# Reading a minibinder's interface with an Escherichia adhesin

The surface this binder covers, on an adhesin from Escherichia, is made mostly of β-strands, bordered by loops and a short helical stretch. The 64-residue minibinder lays its second strand alongside one of those strands, backbone to backbone, with its helix resting nearby.

Target sequence: MKCFLLKENYSLLMLLLFSLLTHSTIAAAKKLEISINMDNEKLNQSTQNNHVLGTGYVKSDGNSYVIVSSNAEKVPGQQATYIFRGKNNPQNRIAIRLGGEGWHPDKTGLGISSRINMLSKFELYFSNNYRVNPDVYLIHLFAKEVKTD

Starting binder: MKNYTLRSDDGEEVIIQPIDGLFSKEEIAKFIEAILKEEPDKKWKIYNPETGEFEELDIEKLKQ

Computed backbone of the complex, before any changes:
């Protein structure tokens, strides 16, 4: 029983295939579009808590499990609620909660999640316990697909 | 009181929202430049409310 030629060639082939796989593991990210429309006529120092500040839309190219999130500071103990600080004075703050029908707070606290098909709407709520001071606020939001299958 | 909306080619959106203040186009341009500097590999477009479309971002045009 002296057929060992394939062992060494197979080992080299597996190393080559592994190298090709590692070079080819950069998967094309599934395209997601996020669009946000803020109602800036209603946003001022007198805005009431839980007022709807605007709507957002997430567009995918199919059925996707999506998280809408921000890298902004999170309010401790509150789901999907972010603090955005003023650009002129970082002690100025606006708190915004993400939500909407069909969206749920993500179990890991990263934001809101939903299984969407092509297009879904979410909402932004004013969530301050305090008056918002005049400043400029940068509201960063992004959507990402989470593979669950 | 205006806001400005930027959209990146990878699906991030940033809303520059002034509240109860007058901010010059120069000041807004500085905030936009900071965003571009933080993420230099991204391409950004800016919303034009008159056309309803996102268009190529031109900082110099914005400062007018």
């Amino acid at each position: 029983m002296k057929c060992f030629l394939l062992k060494e060639n197979y080992s080299l082939l597996m190393l080559l295939l592994f190298s090709l796989l590692t070079h080819s593991t950069i998967a094309a990210a599934k395209k997601l579009e996020i669009s946000i429309n803020m109602d800036n006529e209603k946003l001022n120092q007198s805005t009431q808590n839980n007022h709807v500040l605007g709507t957002g839309y997430v567009k995918s190219d199919g059925n996707s499990y999506v998280i809408v999130s921000s890298n902004a500071e999170k309010v401790p103990g509150q789901q999907a609620t972010y603090i955005f600080r003023g650009k002129n004075n970082p002690q100025n703050r606006i708190a915004i909660r993400l939500g909407g029908e069909g969206w749920h707070p993500d179990k890991t606290g990263l934001g809101i999640s939903s299984r969407i098909n092509m297009l879904s709407k979410f909402e932004l709520y004013f969530s301050n316990n305090y008056r918002v001071n005049p400043d400029v606020y940068l509201i960063h939001l992004f959507a990402k697909e989470v593979k669950t299958d | 009181m205006k806001n400005y909306t930027l959209r990146s080619d990878d699906g991030e959106e940033v809303i520059i929202q002034p509240i109860d203040g007058l901010f010059s186009k120069e000041e807004i341009a500085k905030f936009i430049e900071a965003i571009l500097k933080e993420e230099p590999d991204k391409k950004w477009k800016i919303y034009n409310p008159e056309t309803g479309e996102f268009e190529e971002l031109d900082i110099e045009k914005l400062k007018q």

All structures here come from models, and every effect on binding is predicted from them rather than measured. Each candidate is made from, and compared with, the best design so far, called the baseline. Changes are always to the binder.

## D20G

Problem: Loop residue D20 lies against target N44, Q45 and P134 and hydrogen-bonds to the Q45 backbone. Does D20G render the binder less effective?

Solution: No, it is predicted to be far more effective, and becomes the baseline. Glycine only grazes target Q45 and P134. Perhaps its flexibility eases the turn, or it avoids the cost of partly burying a charge.

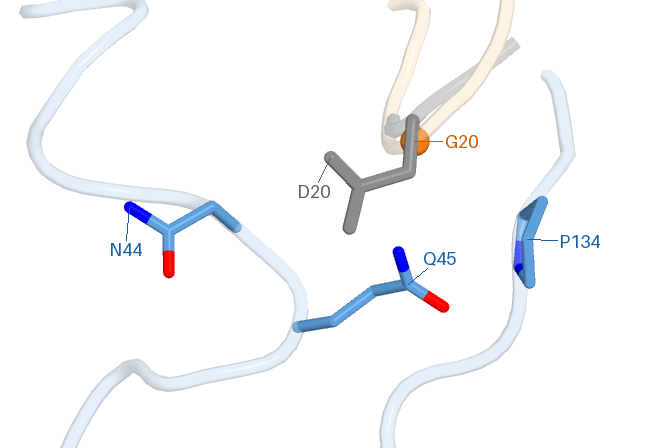
D20G, with the old side chain gray, the new residue orange and target N44, Q45 and P134 blue. Here and below, any dashes link polar atoms that lie close in one sampled model; only those that persist from model to model count as bonds in the text.

## E13A

Problem: In strand 2, E13 touches target I34 and S35, hydrogen-bonds to the I36 backbone and pairs its own backbone with L141. After E13A, does the binder bind more or less avidly?

Solution: Far more avidly, the prediction says, so the change is kept. Alanine retains the pairing and nestles against target I34 and I36, while binder G11 gains a backbone bond to target L32. This greasy spot probably prefers a compact, nonpolar side chain.

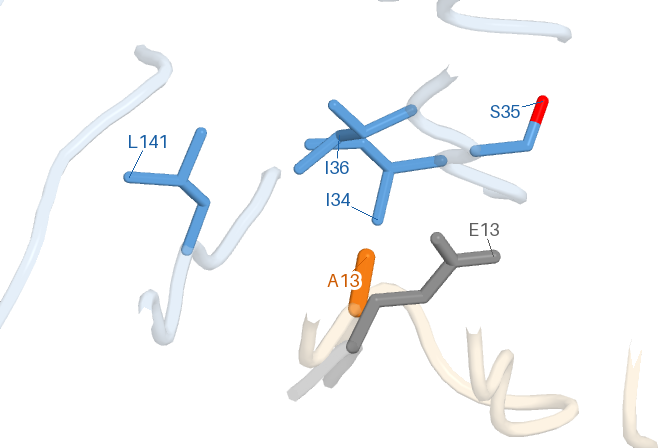
E13A beside target I34, S35, I36 and L141.

## E12P

Problem: E12, also in strand 2, hydrogen-bonds to target H140 and rests on F142. Is E12P harmful or helpful?

Solution: Very harmful, as modelled. Proline only skims the target, the H140 bond disappears, and binder R7 and G11 lose contacts too. Its rigid ring may distort this end of the strand.

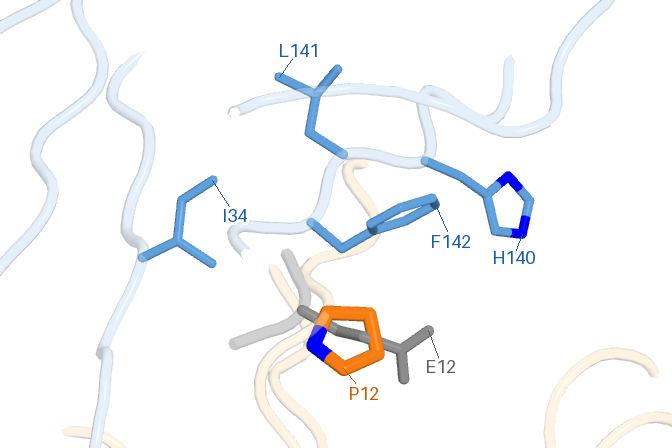
E12P with target I34, H140, L141 and F142.

## I19S

Problem: At the other end of strand 2, I19 sits among target L43, N44, V132 and Y137, its backbone bonded to D135. What is your best estimate: does I19S strengthen, weaken or preserve binding?

Solution: It weakens it greatly, by the computed estimate. Serine keeps the backbone bond but, of those four neighbors, holds only Y137. It is probably too small and polar for this largely hydrophobic pocket.

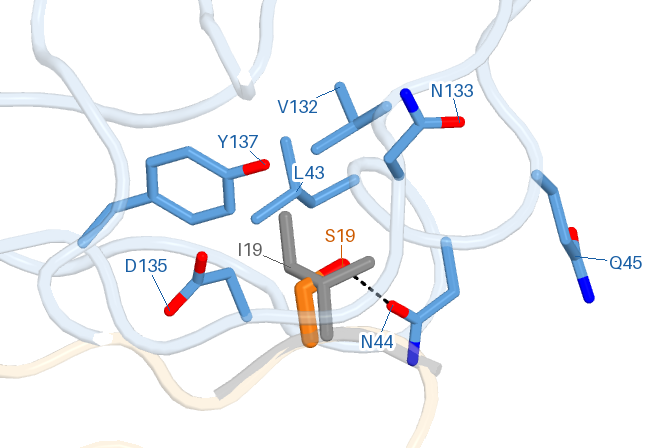
I19S amid target L43, N44, V132, D135 and Y137.

## F31I

Problem: Helix residue F31 leans on target K87 and V136. Weaker or stronger: the binder with F31I?

Solution: Neither, by prediction, so F31 stays. Isoleucine keeps both partners and adds target L138, while binder I28 loses touch with target V136. An aromatic ring seems dispensable here.

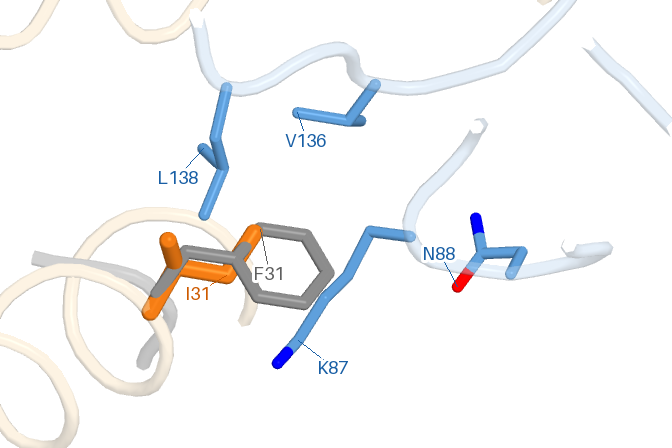
F31I near target K87, N88, V136 and L138.

## D9Y

Problem: Loop residue D9 just brushes target K31 and L32. Does D9Y make the binder less effective?

Solution: Yes, less effective in the model. Tyrosine settles against target K31, but binder N3 loses its hydrogen bond to the target's M38 backbone. Giving up a negative charge near a lysine may also cost something.

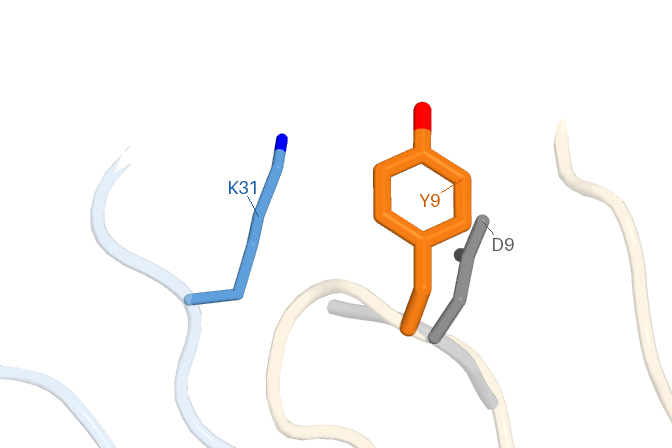
D9Y next to target K31.

## A13P

Problem: A13 contacts target I34 and I36 and shares backbone hydrogen bonding with L141. After A13P, is binding more or less avid?

Solution: Far less avid, by prediction, and the model cannot place the binder reliably. Proline has no amide hydrogen to donate and restricts the backbone, so it plausibly breaks the strand pairing.

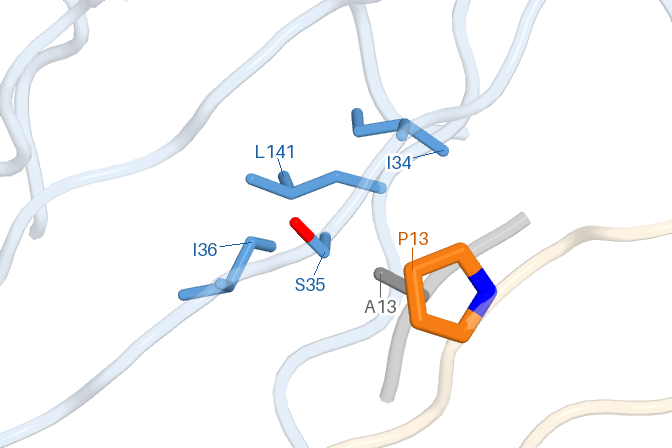
A13P with target I34, S35, I36 and L141.

## I19W

Problem: I19 occupies the pocket formed by target L43, N44, V132 and Y137. Does I19W harm or help?

Solution: It harms predicted binding. Tryptophan lies against target N44 and hydrogen-bonds to the V132 backbone, but gives up L43, Y137 and the backbone bond to D135. It appears too bulky to sit where isoleucine does.

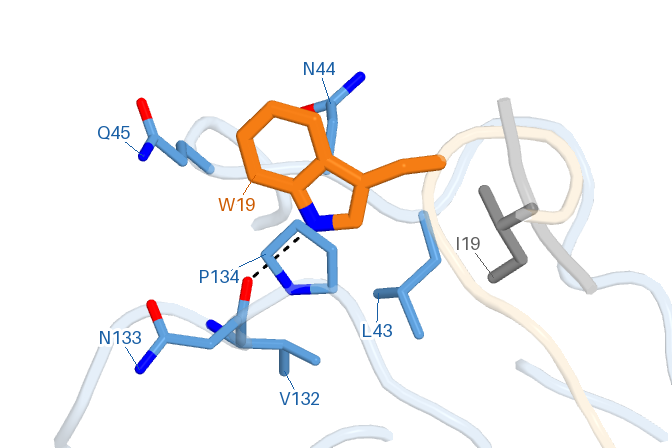
I19W near target L43, N44, V132 and P134, with the old binder laid onto the new pose.

## I15A, A34E and Y47K

Problem: I15 in strand 2 touches target I36 and M38 and pairs with the I139 backbone. A34 in the helix and Y47 in strand 3 have no lasting target contact. Would you estimate that I15A, A34E and Y47K together strengthen, weaken or preserve binding?

Solution: They strengthen it, as computed, and all three enter the baseline. A15 keeps target I36 and the pairing, E34 forms a salt bridge with target K87, and K47 grazes target N37. The salt bridge is an appealing explanation, but no single change can be credited.

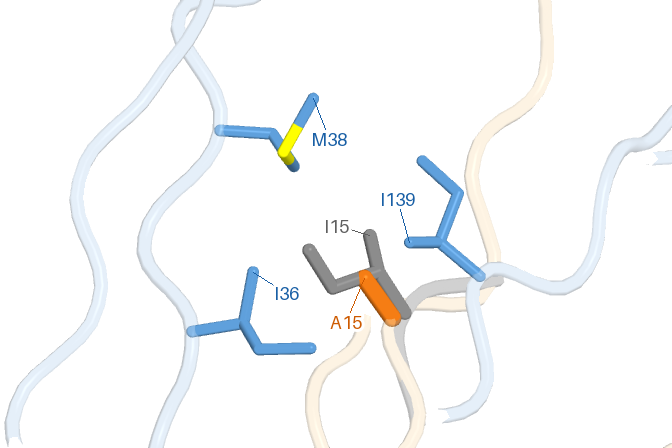
I15A beside target I36, M38 and I139.

## I19V

Problem: In this baseline, I19 contacts target L43, V132 and Y137. Weaker or stronger with I19V?

Solution: Neither, the model suggests, and I19 remains. Valine keeps those partners and the backbone bond to target D135, and also touches N44. A slightly shorter branched hydrophobe apparently fits just as well.

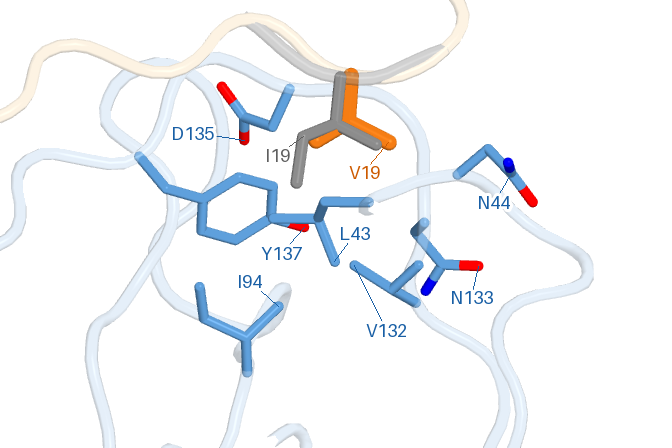
I19V amid target L43, N44, V132, D135 and Y137.

## A15W

Problem: A15 touches target I36 and pairs with I139. Does A15W leave the binder less effective?

Solution: Yes, it is expected to bind less well. Tryptophan spreads over target I36, M38, L43 and I139, yet binder N3 loses its bond to the M38 backbone. The large ring may crowd the site more than its added contacts repay.

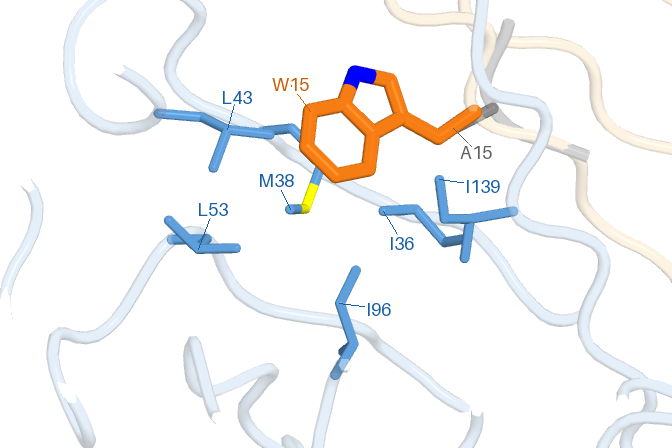
A15W among target I36, M38, L43 and I139.

## K2S

Problem: K2, in the binder's opening loop, makes only glancing contact with target N40. After K2S, does the binder hold on more or less avidly?

Solution: Apparently neither; predicted binding looks unchanged, and K2 stays. Serine is just as loosely engaged with N40, suggesting that this side chain contributes little.

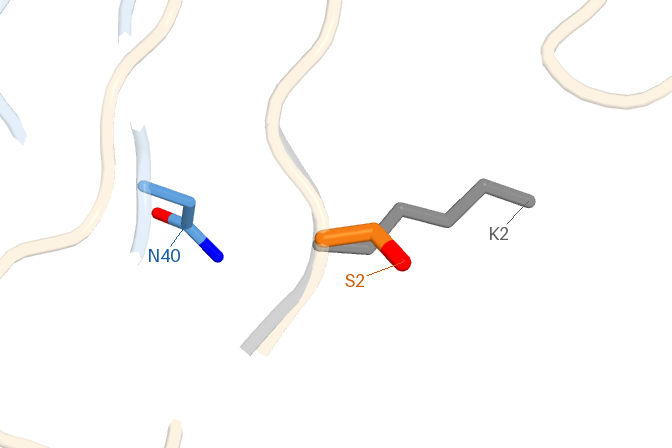
K2S next to target N40.

## A13V

Problem: A13 now lies against target I34, S35 and I36, still paired with L141. Is A13V harmful or helpful?

Solution: Neither, as modelled, so alanine is retained. Valine keeps these contacts and adds side-chain contact with target L141, while binder R7 slips off target I34. There seems to be room for either small hydrophobe.

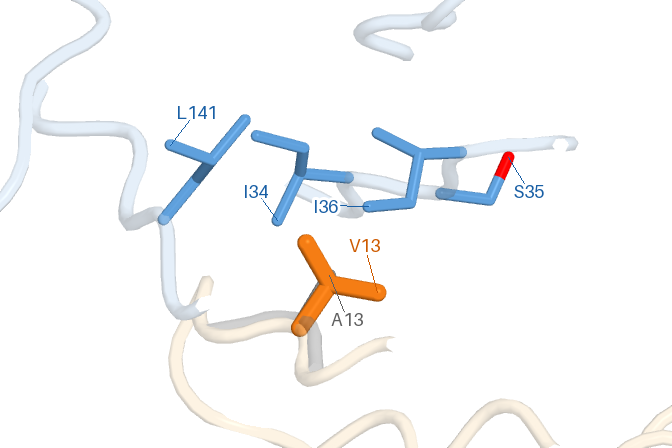
A13V beside target I34, S35, I36 and L141.

## K47D

Problem: K47 in strand 3 scarcely reaches target N37. By your estimate, does K47D strengthen, weaken or preserve binding?

Solution: It weakens it, by this prediction. Aspartate has no persistent target contact, and binder I19 gains one with target N44. The contacts do not explain the decline, though reversing the charge might act at longer range.

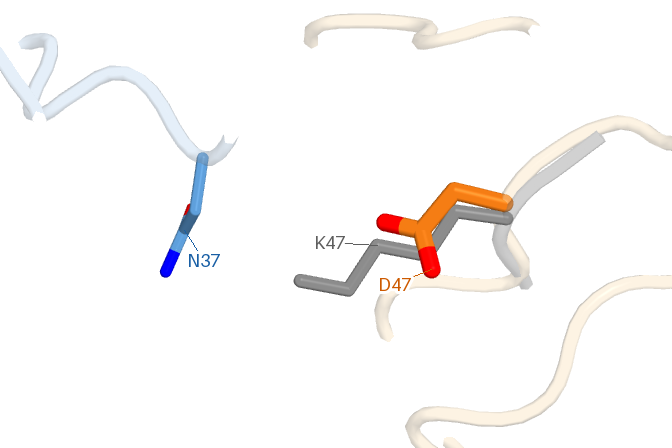
K47D near target N37.

## G11F, A13Y and I19W

Problem: Loop residue G11 makes backbone bonds with target L32 and A143, A13 lies along target I34 to I36, and I19 meets target L43, V132 and Y137. Weaker or stronger: the binder with G11F, A13Y and I19W?

Solution: Much weaker, as computed. All three positions lose their backbone bonds to the target. F11 makes only faint contact, Y13 keeps just target I34, and W19 sprawls over the target's helix and the V132 to P134 loop. Bulk probably pries the strands apart, though the blame cannot be apportioned.

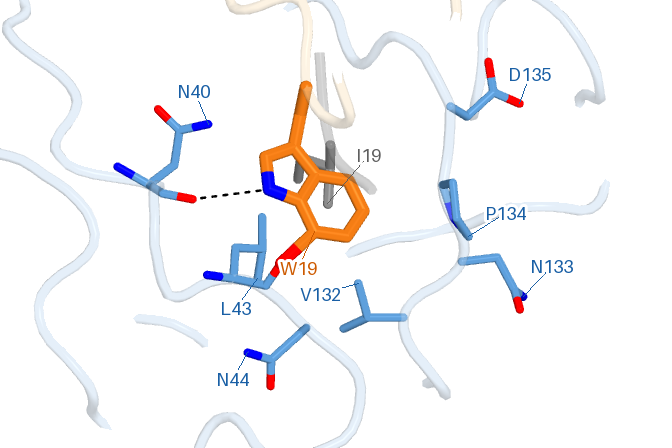
I19W, one of this candidate's changes, with target N40, L43, N44, V132 and P134.

## R7K, A15Y and I19V

Problem: R7 in strand 1 touches target E33 and I34, forming a salt bridge with E33. A15 meets target I36, and I19 fills its pocket. After R7K, A15Y and I19V, is binding more or less avid?

Solution: Less avid, the model indicates. K7 keeps only the salt bridge, V19 holds the pocket, and Y15 covers target I36, M38 and I139. Y15 also bonds to the M38 backbone, which binder N3 no longer does. Since I19V alone is neutral and A15W unfavorable, bulk at 15 is a reasonable suspect, but R7K is never tested alone.

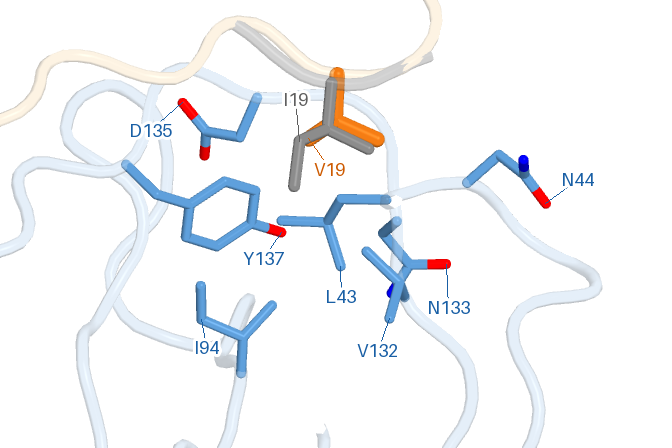
I19V, one of this candidate's changes, with target L43, N44, V132 and Y137.

## I19D

Problem: I19 rests among target L43, V132 and Y137 and pairs with D135. Is I19D harmful or helpful?

Solution: Severely harmful, by prediction. The binder shifts, D19 makes a backbone bond with target L43 instead, and distant binder R7 loses its salt bridge. The hydrophobic pocket likely rejects a charge, unsettling the whole strand.

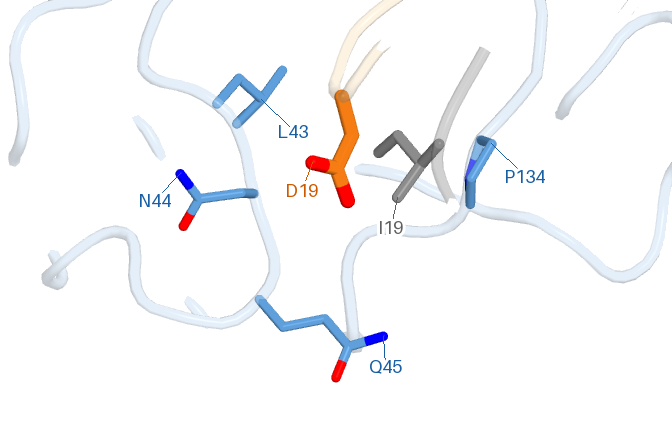
I19D near target L43, N44, Q45 and P134, with the old binder laid onto the new pose.

## What the target wants

The best design overall carries D20G, E13A, I15A, A34E and Y47K, and is predicted to bind far better than the starting one.

Final binder: MKNYTLRSDDGEAVAIQPIGGLFSKEEIAKFIEEILKEEPDKKWKIKNPETGEFEELDIEKLKQ

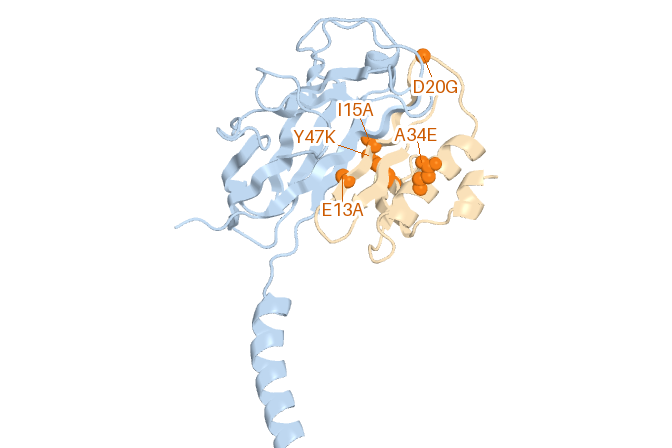
The final complex, with the target pale blue, the binder pale orange and side chains that differ from the start as orange spheres.

The predictions favor a binder whose residues 11 to 19 keep their backbone hydrogen bonds to target A143, L141, I139, Y137 and D135. Along this stretch of the binder, they favor alanine or valine at 13, isoleucine or valine at 19, and glycine just beyond at 20. Glutamate at 12 reaches target H140, and alanine at 15 does better than tryptophan.

On the binder's helix, phenylalanine or isoleucine serves at 31, and E34, part of a favorable trio, pairs with target K87. Elsewhere in the binder, aspartate is preferred to tyrosine at 9, and lysine to aspartate at 47.

The predictions disfavor proline at 12 or 13, glutamate at 13, small polar or acidic residues at 19, and large aromatics along the paired strand. A side chain that fits and leaves the backbone paired is expected to do better than one that merely touches more of the target.